The nanobody covered a largely helical, hydrophobic surface of a HigA family antidote protein from Burkholderiales. Tryptophan and methionine side chains lined this patch, with acidic residues at its edges and a proline-rich N-terminal stretch alongside.

Target sequence: MTPMHNPPHPGAVLSDWLEGLDGITITAFAAHLGVTRATLSRILNGHASITPDIAIRLEEALGASREMWCGMQMAYDLWIAAQKPRKRIEPLARPATAVKKEDTTGA

Starting nanobody: QVQLQESGGGLVQAGGSLRLSCAASGSISSELFRGWYRQAPGKQREFVAISDKTVTAEAGSVKGRFTISRDNAKNTVYLQMNSLEPEDTAVYYCNVLLNLVFYWGQGTQVTVSA

Backbone model:
């Protein structure tokens, strides 16, 4: 598996799914979900997240579970965040069971 | 951890058929999300078909030609691909979404010649 195979934005999955549903427009589907067309369009274009509220609405409308929609969004968000340059954060010291000062096996 | 193994890819002439299989090693609930995705060279990975609980869906580009199914006793998901076209040429991946983690197979190459 290569890095180019990162998870797709769940909006792209939803867009491709809707293309498989004959005759439904973005406008009609947004009305069916009870959201604005602008809200839905941003999701389909990958410019907005599927929130838990939207995931619940999608489960009701399409049957695929809210866990599927939210999980896809989380996986995408983690992948995207991991692609940005990051300064390493040092791990904090261990709690009161501190590391032995001189480890006789390998210190 | 879940390991997925795709098989069934190969070279086929346009108009032909292939059946892809994806076997899971390890314990996976039979009701968890299963999916097929594909990636052609230089393109983004795209959705092909999904099965989640009682729902199945196919992408518009493959509607009527591809069908997802599964055999829960064998912990295996299938993709039946009919009326193949050269535009279907890609590496096909199965996946499972479990506990917010995507598990992907290694992929199987499908090549459709004119």
């Amino acid at each position: 598996m290569t890095p180019m195979h990162n998870p797709p934005h769940p909006g792209a999955v939803l867009s491709d799914w809707l293309e498989g549903l004959d005759g439904i427009t973005i406008t009609a589907f947004a009305a069916h979900l009870g959201v604005t067309r602008a809200t839905l369009s941003r999701i389909l274009n990958g410019h907005a997240s599927i929130t838990p509220d939207i995931a619940i609405r999608l489960e009701e409308a399409l049957g695929a579970s809210r866990e599927m929609w939210c999980g896809m969004q989380m996986a995408y968000d983690l992948w995207i965040a991991a692609q940005k340059p990051r300064k390493r954060i040092e791990p904090l010291a261990r709690p009161a069971t501190a590391v032995k000062k001189e480890d006789t096996t390998g210190a | 951890q879940v390991q997925l193994q795709e098989s069934g890819g190969g070279l086929v002439q346009a108009g032909g058929s292939l059946r892809l299989s994806c076997a899971a090693s390890g314990s996976i609930s039979s009701e968890l999300f299963r999916g097929w995705y594909r990636q052609a060279p230089g393109k983004q990975r795209e959705f092909v078909a999904i099965s989640d609980k009682t729902v199945t869906a196919e992408a518009g580009s493959v509607k009527g030609r591809f069908t997802i199914s599964r055999d829960n006793a064998k912990n295996t998901v299938y993709l039946q691909m009919n009326s193949l076209e050269p535009e279907d040429t890609a590496v096909y991946y199965c996946n499972v979404l479990l506990n917010l983690v995507f598990y992907w197979g290694q992929g199987t190459q499908v090549t459709v010649s004119a």

Residues are numbered sequentially along each chain, not by an antibody scheme. All structures and binding outcomes here were predicted by computation, and none was measured.

At the start, the binder's framework residue F47 lay against target V13, D16 and W17. From CDR2, I50, V55 and A57 also touched target W17, while D52 hydrogen-bonded to target S65. Binder F33 in CDR1 and L97 in CDR3 met target M68, and F102 in CDR3 rested on target M72 and A75. Each round made one or more swaps in the working design, the best so far, and was judged against it.

Round 1 made the CDR3 swap F102H, and predicted affinity increased. The phenylalanine had leaned on target M72 and A75, whereas the histidine settled against M4 and P7 in the target's N-terminal stretch. A smaller, more polar ring may have suited that spot. Elsewhere, binder K53 gained a salt bridge to target E67, binder L100 reached target L78, and binder K63 let go of target G20. The swap was kept.

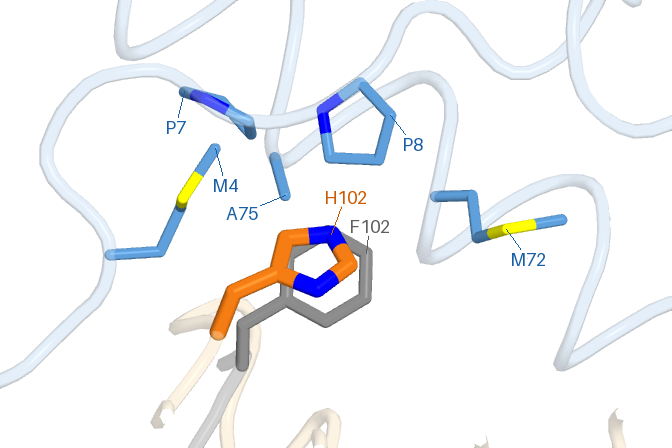
F102H near target M4, P7, M72 and A75, with the old side chain in gray, the new one in orange and target residues in blue. The close-ups each come from a single predicted structure, whose polar contacts are dashed; some don't hold up in repeat predictions, and the text doesn't count them.

Round 2 tried D52I in CDR2, which was predicted to diminish binding sharply. The aspartate had hydrogen-bonded to both the backbone and side chain of target S65 while touching M68. Isoleucine's side chain can form neither bond, a plausible reason why the variant had no reliable bound structure.

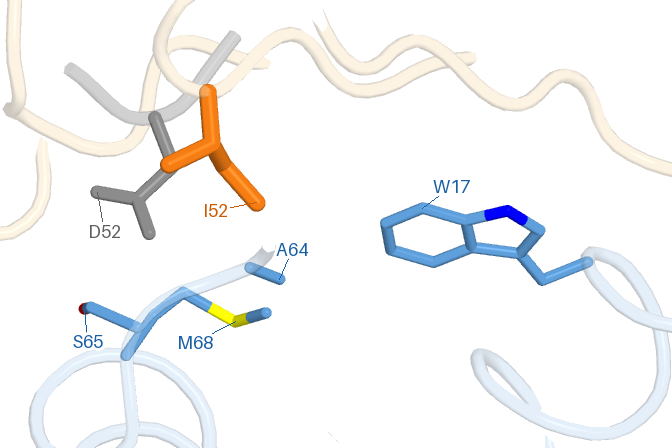
D52I with target W17, A64, S65 and M68.

D52L, in round 3, also scored far below the working design, and its placement was again uncertain. Leucine is close to aspartate in shape, so the likelier problem was loss of the carboxylate facing target S65.

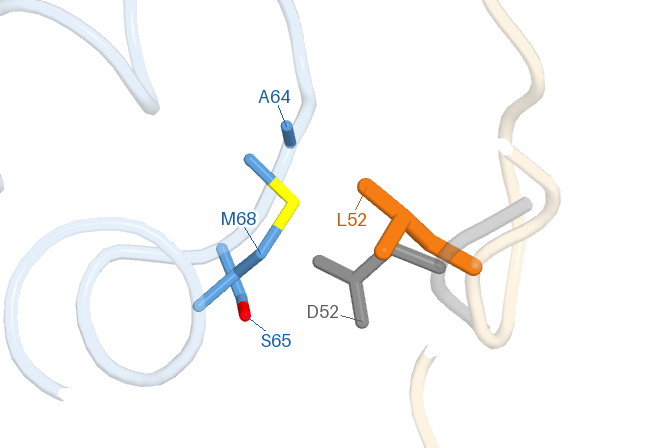
D52L laid onto the earlier design's pose, beside target A64, S65 and M68.

Round 4 combined F33P+D52F+A57L+L100F and underperformed badly in silico. The original residues had touched target M68 and M72 (F33), S65 (D52), W17 (A57), and G71, M74 and L78 (L100). No dependable complex emerged. Removing the aspartate was a reasonable suspect, but the other three swaps could not be judged separately.

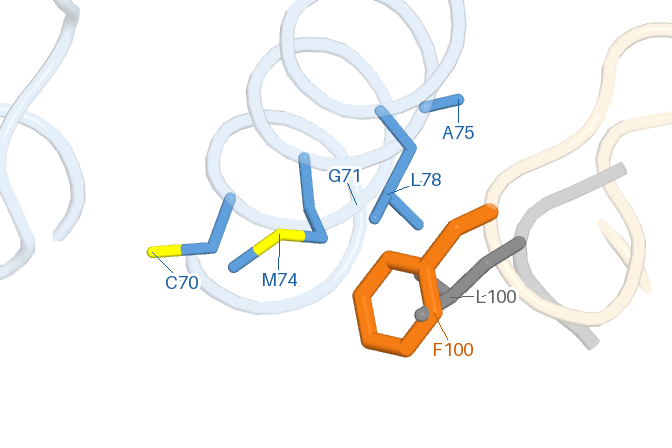
L100F laid onto the earlier design's pose, near target G71, M74, A75 and L78.

In round 5, L32F+F33W+K53R+H102R was expected to hurt greatly. Binder L32 and K53 had flanked target E67, F33 had covered target M68 and M72, and H102 had met target M4 and P7. Every replacement was larger, so crowding was possible, but the modeled pose was too uncertain to tell.

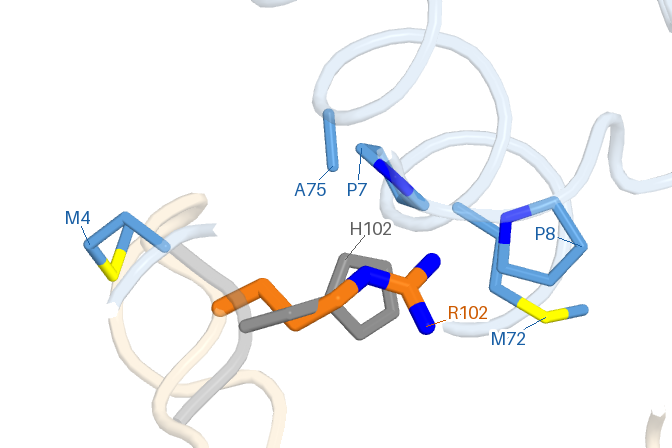
H102R with target M4, P7, P8, M72 and A75.

Round 6 brought D52E+V55T+A57M+V101R, a set predicted to boost binding. Glutamate preserved both hydrogen bonds to target S65 despite its extra length. T55 touched target A64 as well as G63, and M57 stretched beyond target W17 to W69, as a long, flexible, nonpolar side chain can. R101 in CDR3 found no lasting partner. Binder K63 regained its hydrogen bond to target G20, while the K53 salt bridge and some packing by binder I50 and L97 dropped out. All four swaps entered the working design, with the credit shared.

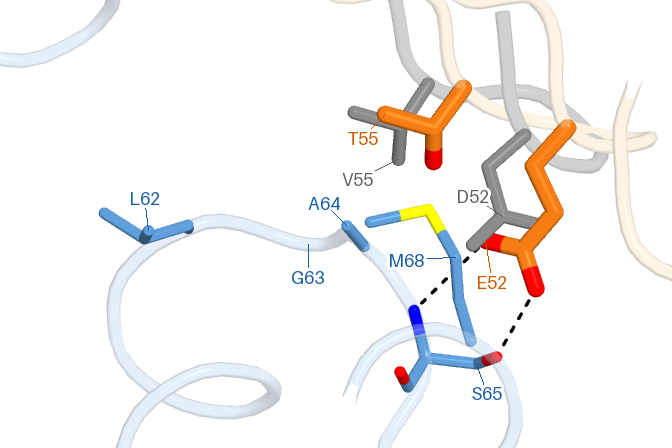
D52E and V55T with target G63, A64, S65 and M68.

E58Y+L100F, in round 7, outperformed that design in silico. In CDR2, the tyrosine only grazed target D16 and W17, but it removed a negative charge near the acidic D16, which may have eased repulsion. In CDR3, F100 stayed on target G71 and M74 and gave up L78; a helical glycine leaves a flat space that can suit a ring. Binder T55, M57 and L97 also picked up contacts with target W17, M68 and G71, respectively. Both swaps were carried forward.

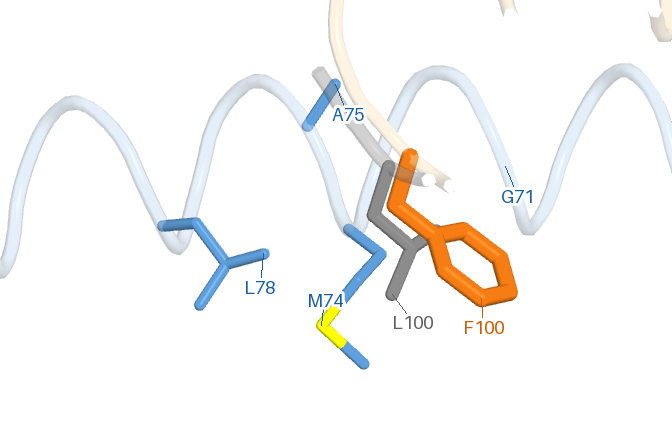
L100F with target G71, M74, A75 and L78.

With L32W+I50F+K53R+F100N in round 8, predicted affinity decreased steeply. W32 and R53 no longer engaged the target, forfeiting the contacts with E67 and S65, including a salt bridge that had reappeared. The small, polar N100 kept target M74 but lost G71. F50 did reach target M68, yet binder F47, E52 and T55 each shed a contact. The damage appeared to be spread across the interface.

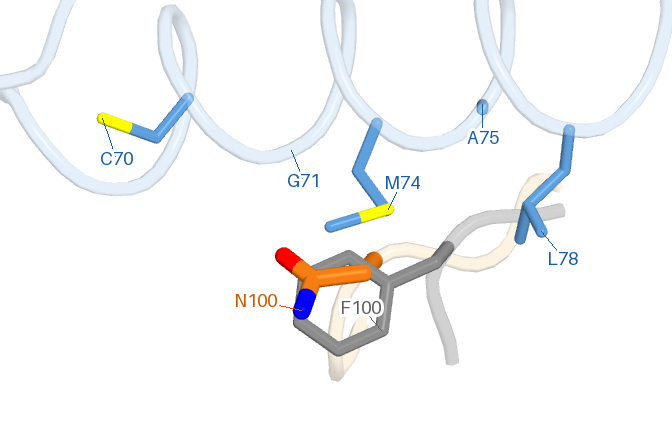
F100N with target G71, M74, A75 and L78.

Round 9 tested L32D+F33P+E52F+M57L, which scored below the working design. D32 and P33 withdrew from target E67, M68 and M72, and the aspartate may have been repelled by E67. F52 lay across target S65, E67 and M68 without the hydrogen bonds, while L57 traded target W17 for A64. Binder T55 lost W17 too. A complex could therefore be modeled without an acid at binder position 52, though this one was less favorable.

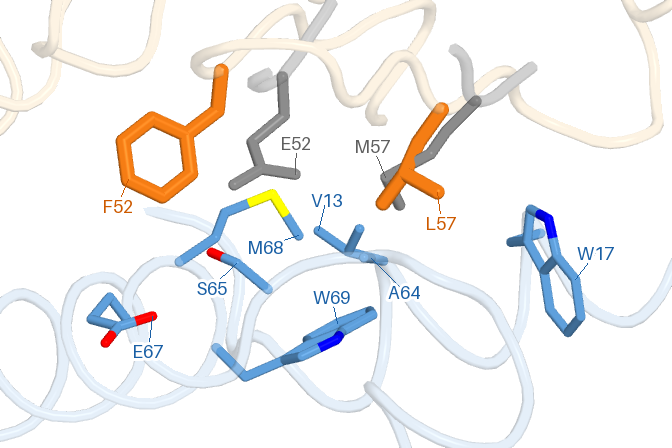
M57L and E52F with target W17, A64, S65, E67, M68 and W69.

The lone swap E52R, in round 10, was predicted to diminish binding severely, and it left no trustworthy pose. Arginine is polar, but it donates hydrogen bonds where glutamate accepts them. Together with rounds 2 and 3, this suggested that target S65 called for an acceptor.

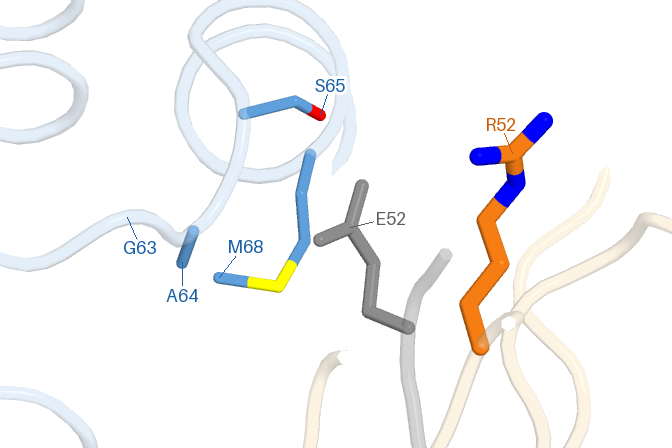
E52R laid onto the earlier design's pose, beside target G63, A64, S65 and M68.

Round 11 made M57S, and the variant fell far below the working design in silico. Methionine had spanned target W17, M68 and W69, whereas serine reached only W17, to which it formed a hydrogen bond. That bond apparently could not repay the lost nonpolar packing. Since alanine had served here earlier, placing a hydroxyl in this greasy site may have added to the cost.

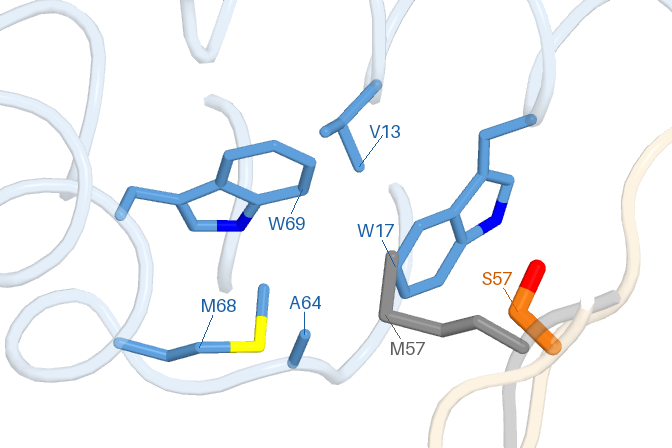
M57S with target V13, W17, A64, M68 and W69.

E52F+K53G+M57L+F100Y followed in round 12 and was expected to hurt substantially. It removed the side chains that bonded to target S65 and E67, and altered those lying on target W17 and M74. The complex could not be modeled with confidence, so no one swap could be blamed.

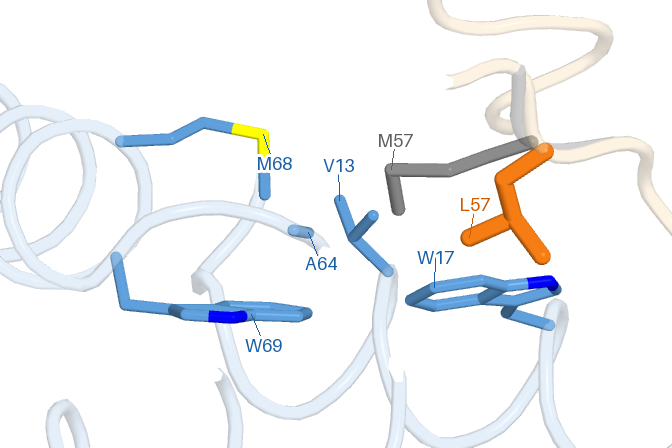
M57L laid onto the earlier design's pose, near target W17, A64, M68 and W69.

For E52Y+T55N+M57V+R101M in round 13, predicted affinity decreased heavily, again without a credible pose. Besides losing the acid at target S65, the binder gave up T55, which by then hydrogen-bonded to the backbone of target G63, and exchanged methionine's reach for a short, branched valine. R101 had only brushed target A75, so the CDR2 swaps seemed the likelier causes.

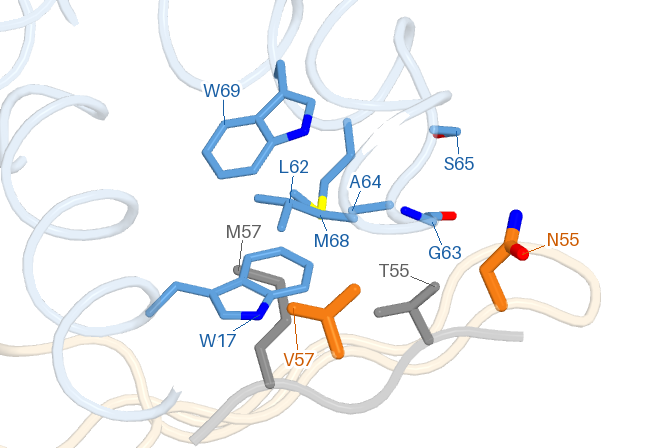
T55N and M57V with target W17, G63, A64, S65, M68 and W69.

Round 14 tried M57Y alone, and it underperformed in silico. Tyrosine retained target W17 and M68, lost W69, and spread onto G63 and A64. Its neighbor on the binder, T55, lost its packing on target W17 and G63 along with its hydrogen bond. The rigid ring seemed to gain contacts by displacing those of the threonine.

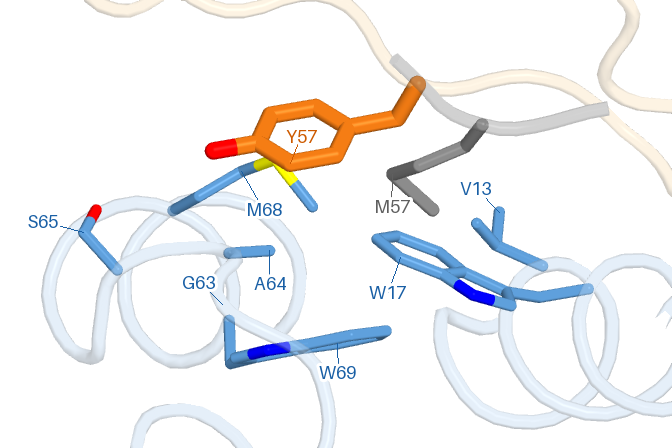
M57Y with target W17, G63, A64, M68 and W69.

Round 15 introduced E31D+F33P+T54G+T56L, which scored above the working design. Positions 31 and 54 made no stable contact before or after, and L56 merely skimmed target W17. P33 held target M68 but released M72. Binder R101 now met target M4, and M57 shifted from target W69 to A64, which T55 left. These contacts did not clearly explain the gain; proline and glycine may have reshaped CDR1 and CDR2. All four were kept, including F33P, which had earlier appeared in two rejected sets.

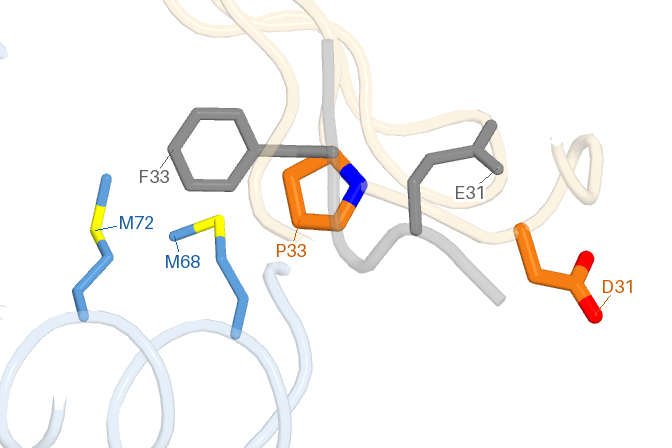
F33P and E31D with target M68 and M72.

In round 16, P33L+Y103F was expected to hurt. Leucine touched target M68 just as proline had, and CDR3 position 103 stayed clear of the target with either ring. The contacts offered no explanation, though losing proline's rigidity or tyrosine's hydroxyl could have affected the binder's own shape.

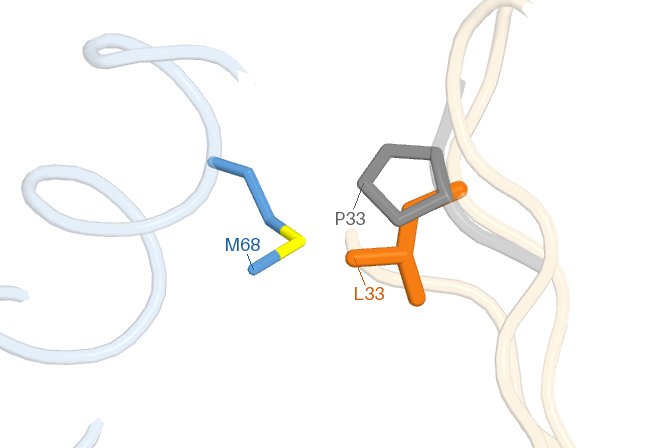
P33L beside target M68.

Round 17 made E52D+A59K+L97I+R101Y, and predicted affinity decreased. Aspartate maintained the hydrogen bonds to target S65, and K59 in CDR2 added a salt bridge to target D16. However, I97 lost target G71, Y101 lost target M4, and binder W104 slipped off target H5. The new salt bridge, even with added packing by binder T55 and M57, seemingly did not offset the looser fit around CDR3.

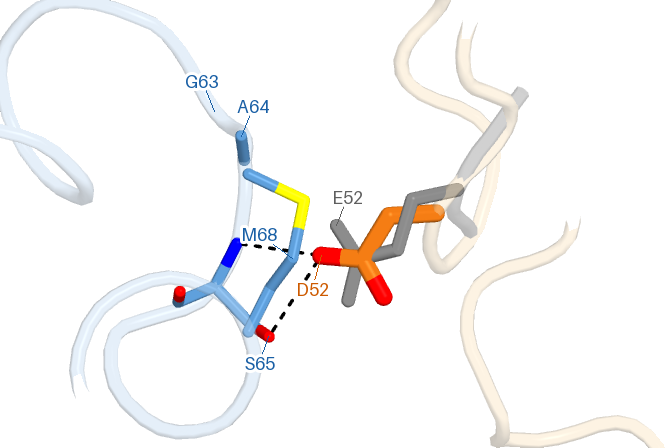
E52D with target G63, A64, S65 and M68.

E52R+K53T+Y58N+A59Q, in round 18, was predicted to diminish binding markedly, and no convincing complex was obtained. Binder Y58 and A59 had made only glancing contact near target D16, whereas E52 and K53 had bonded to target S65 and E67. E52R had been very costly alone and may have been enough here.

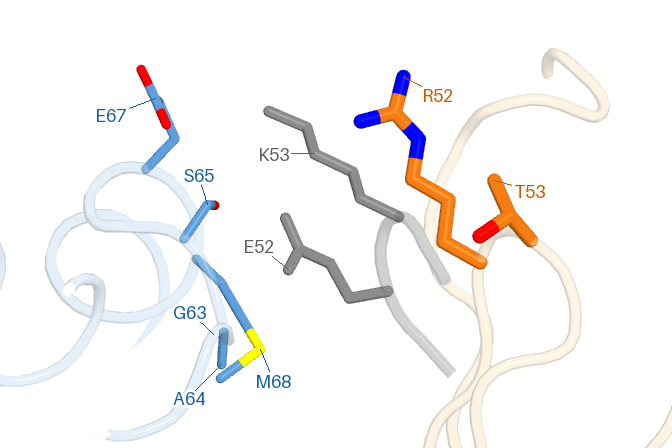
E52R and K53T laid onto the earlier design's pose, near target S65, E67 and M68.

The best design overall came from round 15 and also carried the swaps from rounds 1, 6 and 7. It scored far above the starting nanobody in silico, with a confidently predicted interface.

Final nanobody: QVQLQESGGGLVQAGGSLRLSCAASGSISSDLPRGWYRQAPGKQREFVAISEKGTLMYAGSVKGRFTISRDNAKNTVYLQMNSLEPEDTAVYYCNVLLNFRHYWGQGTQVTVSA

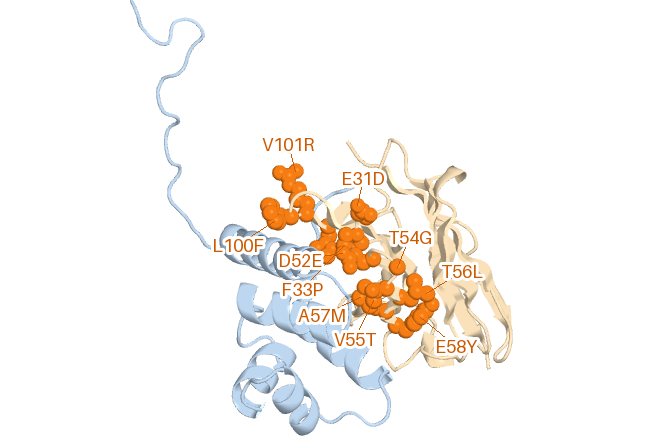
The final complex, with the target in pale blue, the binder in pale orange and side chains that differ from the start as orange spheres.

Against this target, the predictions most clearly favored an acidic side chain at binder position 52, aspartate or glutamate, to hydrogen-bond with target S65. At binder position 57 they preferred flexible, nonpolar methionine over serine or tyrosine for covering target W17 and M68. Around that pair, the best design placed T55 on the backbone of target G63, K53 against target E67, P33 on target M68 and framework F47 on target V13, D16 and W17, although none of these was tested alone.

In CDR3, the predictions favored histidine over phenylalanine at position 102, beside target P7, and the best design kept hydrophobic L97 and F100 over target G71, M72 and M74. They disfavored nonpolar or positive residues at binder position 52, a small polar residue or bulky ring at 57, and combinations that added a contact while loosening the packing already in place.